# Side-chain replacements in a minibinder against a DUF4440 protein

The target is a DUF4440 domain-containing protein from Enterobacterales.

Target sequence: MNLPLQLEDTLFTAMKNSDVAALTALIADDLLFINHAGQRVTKAQDIGLHSSGAITIQAIERESFESRQDEHCIIIDTCVVITGTYAGEPLNGRFHHFRTWVKRHGDWQVLGLKTTLL

Starting binder sequence: MSYRLTPRQRRKLIRELRALMRELRLREGFVKGVEAVRLARRFVAELEAGSSEVSEEAIEEALRNAPEEQREGVREVAEVVRRVAAE

Folding the sequences together gives this model.
Amino acid sequence: MNLPLQLEDTLFTAMKNSDVAALTALIADDLLFINHAGQRVTKAQDIGLHSSGAITIQAIERESFESRQDEHCIIIDTCVVITGTYAGEPLNGRFHHFRTWVKRHGDWQVLGLKTTLL
Amino acid sequence: MSYRLTPRQRRKLIRELRALMRELRLREGFVKGVEAVRLARRFVAELEAGSSEVSEEAIEEALRNAPEEQREGVREVAEVVRRVAAE
């Protein structure tokens, strides 16, 4: 059983389906997210991209994957190719995601994320 | 009201708006550039379909609808339109 991959796959499925309820459950309210432009992004802003349709995601292709796991913390180092749309424009981008999951009250949520455009 | 364009201005505007859309994605990330990219994309589509003009009302509507943090990008689209139309 590979819990880090299961969490990442659950998140990617929620993203591909624009599943706002699932994303809301998977992302911590106190998210610290720095995007590829060096900007801080709140949970509401991130989910808002999906709920508004500003981002749609057709495919996420994992190119590499490493993780470190502790009792309450999982750190993900992954590179992915994302295909979809941004503001109606075709989006095909290669990204490095450095993501931290934390376990709180029996549930795993994303607390930290840094994305880099490759 | 509309900005009327010669064929040369049309071609230039399409190129410059496409370049701006790419720049906004890189510079502004995904959050701040949404309305600017939507507007630029609309104008490019209209121009590629044969329009010789761009609506000033569409620019004003985009400014009204854009969250405050996104308005500067929309103004950049507007400035490109104005500059090209004045050449």

Every structure and outcome here reflects a computed view of the interface, not a laboratory measurement.

1. The first round makes the replacement E28Y in the binder's first helix. Predicted binding strength is higher than for the starting design. Both glutamate and tyrosine form a backbone hydrogen bond to target Q39, so the contacts do not explain the gain. The variant becomes the reference, the best design so far, on which the next round is built and against which it is judged.

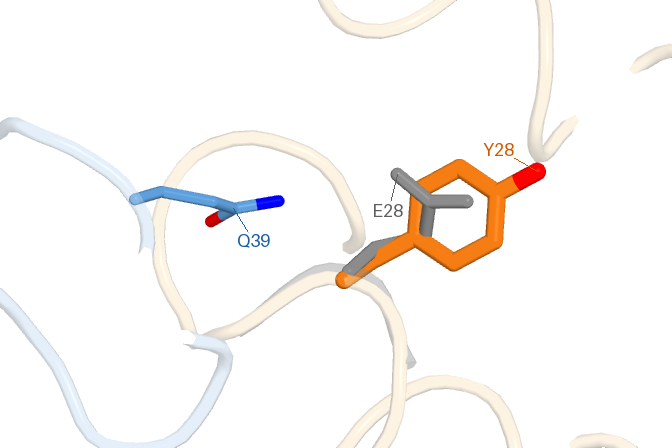
Binder replacement E28Y beside target Q39, with the old side chain in gray, the new one in orange and the target residue in blue. Each close-up shows one of several predicted models, with close polar atoms joined by dashes; only those that persist from model to model count as bonds in the text.

2. M21A, also in the first helix, is predicted to make the binder bind the target far worse. Methionine lies against target E89, which alanine scarcely reaches. Binder R41 also loses its salt bridge to that glutamate, and a new backbone hydrogen bond from binder G29 to target Y86 does not compensate. The long methionine may help hold the glutamate in position for ion pairing. The reference keeps M21.

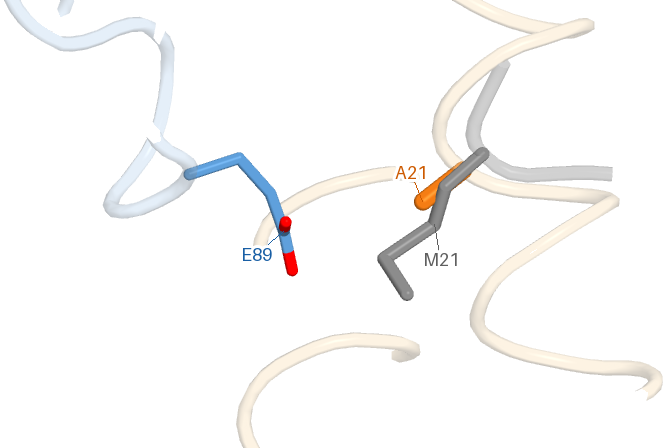
Binder replacement M21A beside target E89.

3. Following L26V/G73A, the modelled complex shows improved binding. In the binder's first helix, V26 rests on target L117 just as leucine does, while position 73, in the fourth helix, has no lasting contact with the target before or after. Alanine generally stabilizes a helix better than glycine and may firm up the fold, but neither replacement is tested alone. Both enter the reference.

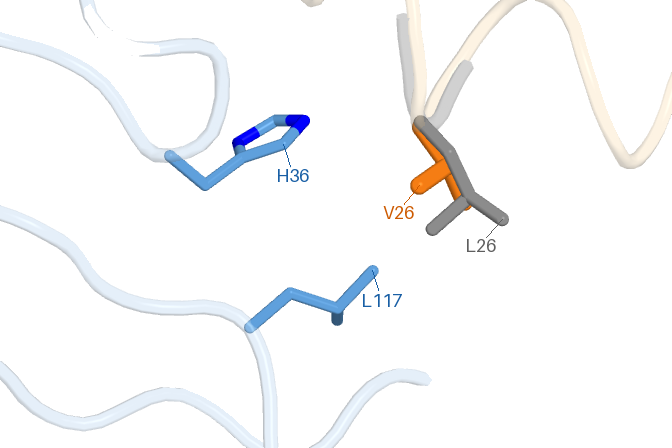
Binder replacement L26V with target H36 and L117.

4. In the M21A/F30A variant, predicted recognition of the target is far poorer. Binder F30, in the second helix, sits in a largely hydrophobic pocket formed by target H36, L49, I55, Y86, L91 and F95. Alanine retains only the packing and backbone hydrogen bond with Y86, and binder A21 again falls short of target E89. Elsewhere, binder R25 and R38 lose their contacts with target P90 and A87 respectively, while binder V26 gains a backbone hydrogen bond to target H36. Emptying the pocket is probably costly, but M21A is already very damaging alone, so the share due to F30A is unknown. Neither is kept.

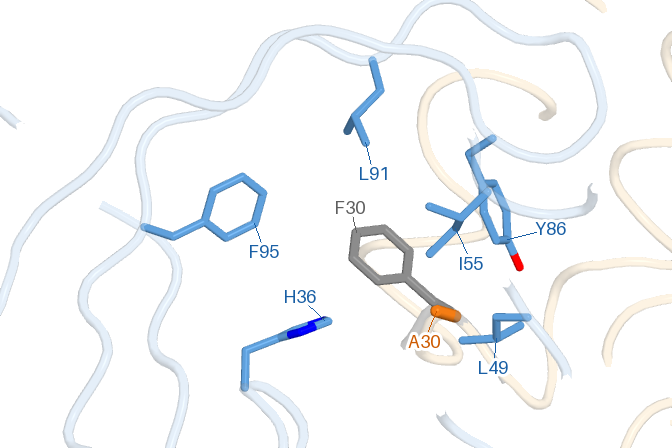
Binder replacement F30A among target H36, L49, I55, Y86, L91 and F95.

5. If F30V is applied to the binder, predicted binding falls steeply. The variant cannot be placed reliably on the target, so its contacts are unknown. This round isolates binder position 30 and shows that hydrophobic character alone is insufficient there. Valine is short and branches next to the backbone, and it presumably cannot span the pocket that the phenyl ring fills. The reference keeps F30.

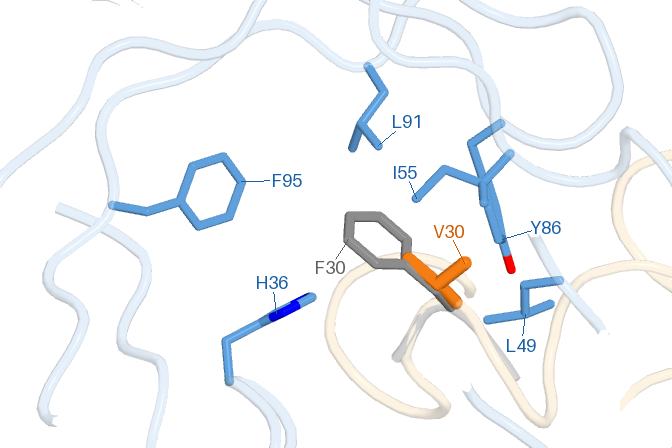
Binder replacement F30V among target H36, L49, I55, Y86, L91 and F95.

6. With R41D/E69Q, the binder is expected to bind much less tightly. In the reference, R41 of the second helix lies against target G88 and E89, hydrogen bonding to the backbone of the former and forming a salt bridge with the latter. Binder E69, in the fourth helix, only grazes target Q45. No dependable bound arrangement emerges for the variant. A likely cause is that aspartate brings a negative charge toward the target glutamate, although the two replacements are not separated. Both are discarded.

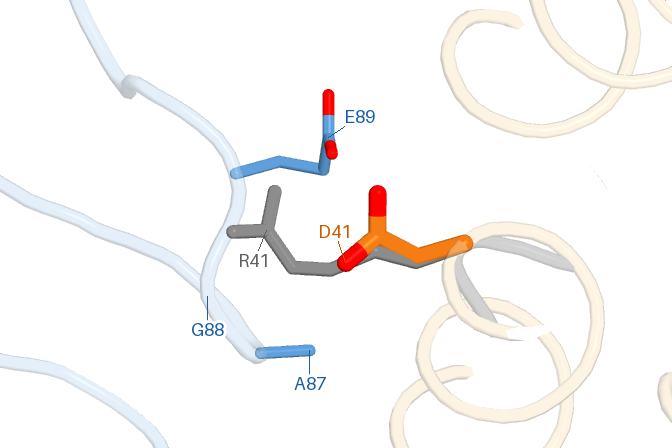
Binder replacement R41D, laid onto the earlier design's pose, with target A87, G88 and E89.

7. Computed binding strength for the V31M/E69Y variant is far lower than for the reference. Binder V31, in the second helix, fits against target V41, Q45 and L49, whereas binder E69 is only marginally in touch with Q45. Both new side chains are larger and might crowd this patch, but the variant's position on the target is too uncertain to confirm this or to blame either one. The reference stands.

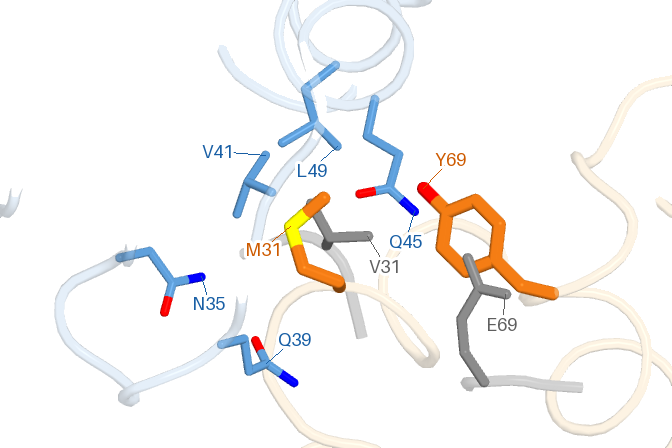
Binder replacements V31M/E69Y with target N35, Q39, V41, Q45 and L49.

8. F30L/V37A makes the binder bind far worse in the prediction. Binder L30 keeps contact with target L49 and Y86, including the backbone hydrogen bond, but gives up H36, I55, L91 and F95. Farther along the second helix, binder A37 only brushes target Y86 and A87, against which valine packs. Binder R25 loses its hydrogen bond to target P90, and binder V34 parts from target A54. A new salt bridge between binder R18 and target E89 apparently cannot offset the thinner nonpolar packing. The pair is dropped.

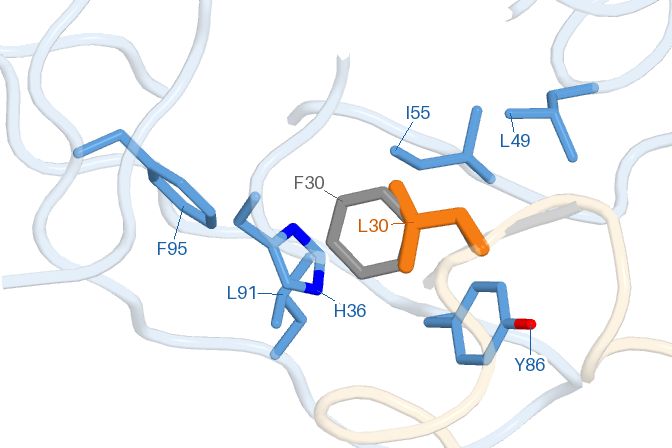
Binder replacement F30L among target H36, L49, I55, Y86, L91 and F95.

9. Following G29I/G33F, the modelled complex shows severely impaired binding. Binder G29, in the loop between the first two helices, passes close to target N35, H36, A37, Q39 and Y86 with little direct contact. Binder G33, in the second helix, similarly skims Y86. The variant has no trustworthy placement. Sparse contact at a glycine need not mean spare room: the backbone may approach so closely that a bulky side chain at either site forces the partners apart. Neither replacement is adopted.

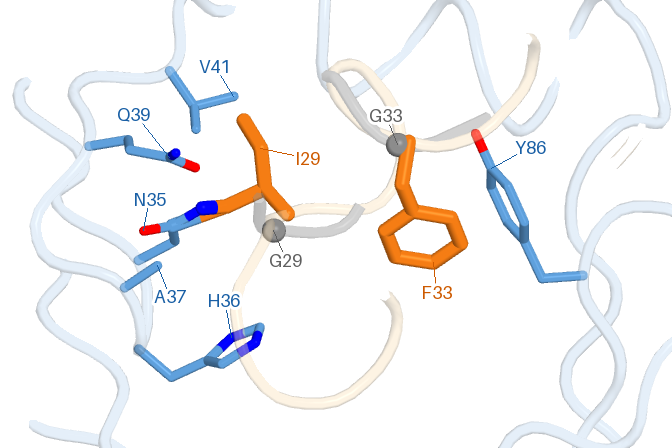
Binder replacements G29I/G33F with target N35, H36, A37, Q39, V41 and Y86.

10. In the R25V variant, predicted recognition of the target is about the same. At this position in the binder's first helix, valine preserves the backbone hydrogen bond to target H36 and the packing against target Y86. It gives up arginine's hydrogen bond to the backbone of target P90, which suggests that neither that bond nor the positive charge is essential. With no clear gain, the reference is unchanged.

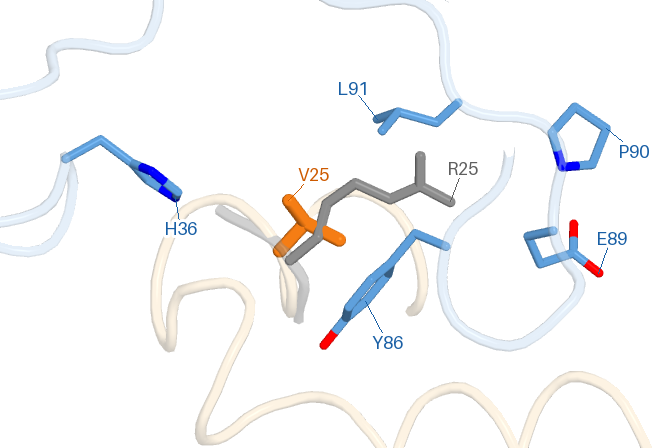
Binder replacement R25V with target H36, Y86, E89, P90 and L91.

11. If F30L is applied alone, binding is predicted to go down. Leucine again holds on to target L49 and Y86 but misses H36, I55, L91 and F95, and binder R25 loses its bond to target P90. The smaller, nonaromatic side chain appears to fill only part of the pocket. The loss is milder than in round 8, implying that V37A adds to the damage there and that binder V37 provides useful packing. The reference keeps F30.

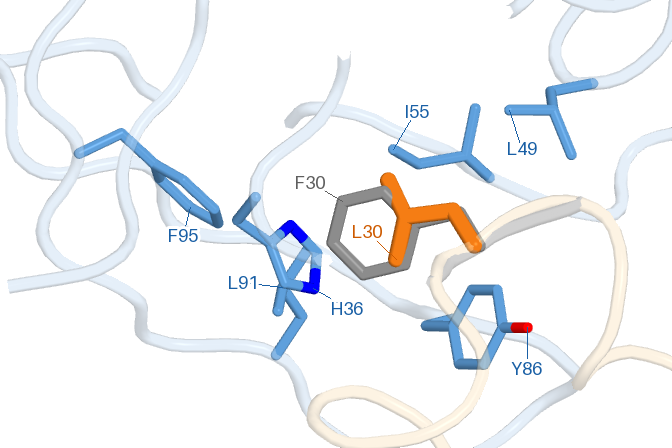
Binder replacement F30L with target H36, L49, I55, Y86, L91 and F95.

12. With Y28E, which reverses the first round, the binder is expected to bind much less tightly. Binder Y28 makes a backbone hydrogen bond to target Q39, whereas the restored glutamate has only glancing contact with target A37 and Q39. Glutamate makes that same bond in the starting design, so the bond alone cannot explain the preference. Tyrosine may act indirectly, perhaps through the conformation at the end of the helix. It remains in the reference.

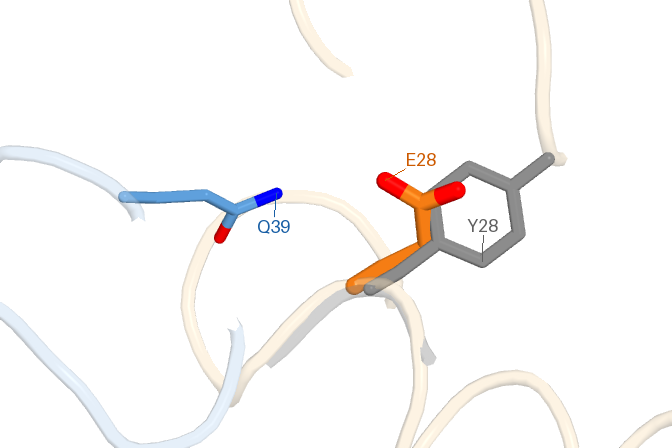
Binder replacement Y28E beside target Q39.

13. Predicted binding strength for the R25P/G33A variant is higher than for the reference. Like valine in round 10, binder P25 retains the backbone hydrogen bond to target H36 and the packing on Y86 while losing the bond to P90. Binder A33 touches target Y86 as lightly as glycine does. No added contact explains the gain. Proline restricts the backbone and alanine favors a helix, so either may help preorganize the bound shape. Both are carried forward.

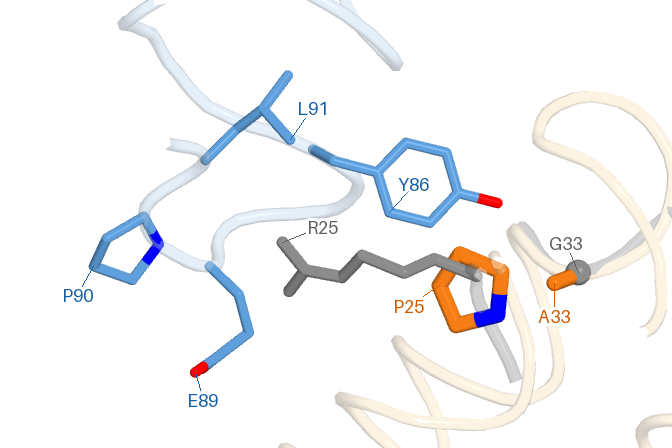
Binder replacements R25P/G33A with target Y86, E89, P90 and L91.

14. F30M/V34L is predicted to make the binder bind the target worse. In the current reference, F30 contacts target H36, I55, Y86, L91 and F95, and methionine loses the ring-bearing H36 and F95. A helical turn away, binder L34 keeps valine's contacts with target A54 and Y86 and adds A87. Both positions retain their backbone hydrogen bonds to Y86. Poorer filling of the pocket would agree with rounds 5 and 11, but the effect of V34L alone is unknown. Neither is kept.

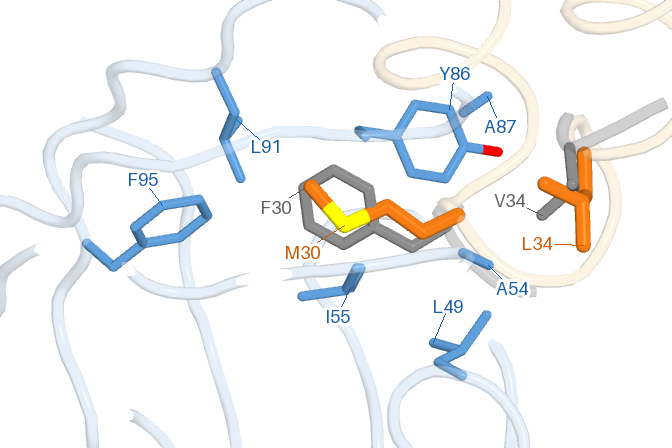
Binder replacements F30M/V34L with target L49, A54, I55, Y86, A87, L91 and F95.

15. Following G29S/E69H, the computed complex shows greatly impaired binding. Binder S29 gains packing and a hydrogen bond with target N35. However, binder F30 loses contact with target I55, and binder H69 fails to keep the hydrogen bond that E69 makes to target Q45 in this reference. Even a small side chain in the loop may shift the neighboring ring in its pocket, though the lost bond to Q45 could also matter. The pair is discarded.

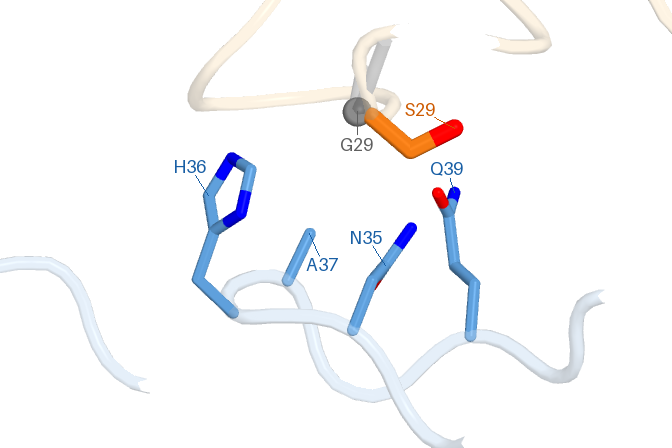
Binder replacement G29S with target N35, H36, A37 and Q39.

16. In the A33W/E69V variant, modelled recognition of the target is far poorer. No reliable bound geometry is found. Binder A33 lies just at the surface of target Y86, where tryptophan may be too large, as phenylalanine may be in round 9. Valine also lacks the polar group with which binder E69 bonds to target Q45. Either change could contribute, and the reference stays as it is.

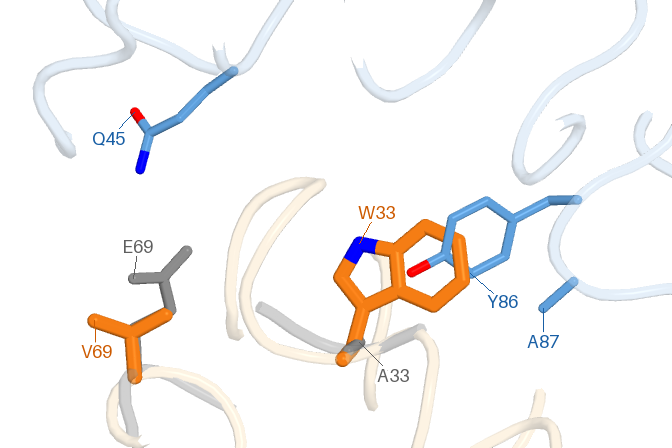
Binder replacements A33W/E69V, laid onto the earlier design's pose, with target Q45, Y86 and A87.

17. If G29T/R41K is applied to the binder, predicted binding drops sharply. The variant's placement is again too doubtful to show new contacts. Threonine adds a branched side chain where the binder's loop runs past target N35, H36 and A37. Lysine preserves the charge of binder R41, but without a guanidinium group it may struggle to engage target G88 and E89 together. The two effects cannot be separated, and neither replacement is retained.

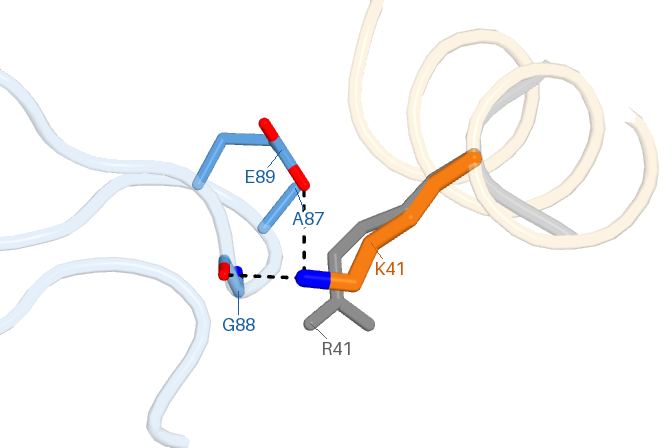
Binder replacement R41K with target A87, G88 and E89.

The best design overall is the reference established in round 13. It carries R25P/L26V/E28Y/G33A/G73A, has a confidently modelled interface and is predicted to bind far better than the starting design.

Final binder sequence: MSYRLTPRQRRKLIRELRALMRELPVRYGFVKAVEAVRLARRFVAELEAGSSEVSEEAIEEALRNAPEEQREAVREVAEVVRRVAAE

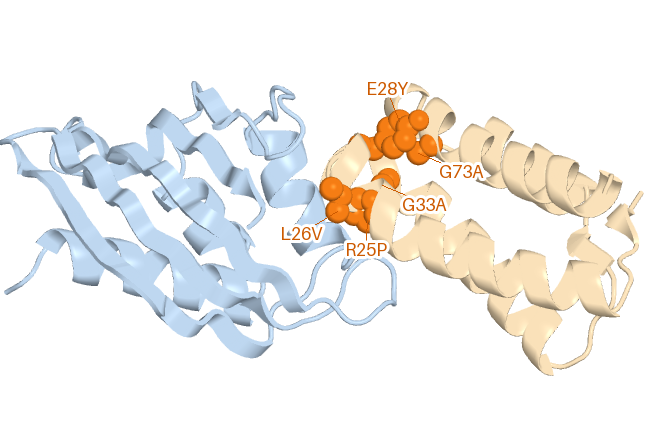
The whole final complex, with the target in pale blue, the binder in pale orange and the side chains that differ from the start as orange spheres.

The predictions favor a binder with phenylalanine at position 30, filling the pocket of target H36, I55, Y86, L91 and F95. Around it, binder V31 meets target Q45 and L49, while binder P25, V34 and V37 supply compact nonpolar surfaces against target Y86. Backbone hydrogen bonds tie the binder to target H36, Q39 and Y86. At target G88 and E89, the favored arrangement is a long methionine at binder position 21 with arginine at 41, and binder E69 offers a hydrogen bond to target Q45. The evidence for binder V31, V34, R41 and E69 comes only from contacts and paired replacements.

The predictions also favor tyrosine at binder position 28 and the pairs V26/A73 and P25/A33, which may help by shaping the binder, since they form no new contacts themselves. They disfavor smaller or nonaromatic side chains at binder position 30 and trimming to alanine at 21 or, alongside F30L, at 37. Less certainly, they argue against a negative charge at 41, a bulky residue at 33 and replacing the glycine at 29, where the binder's backbone appears to need a close approach to the target.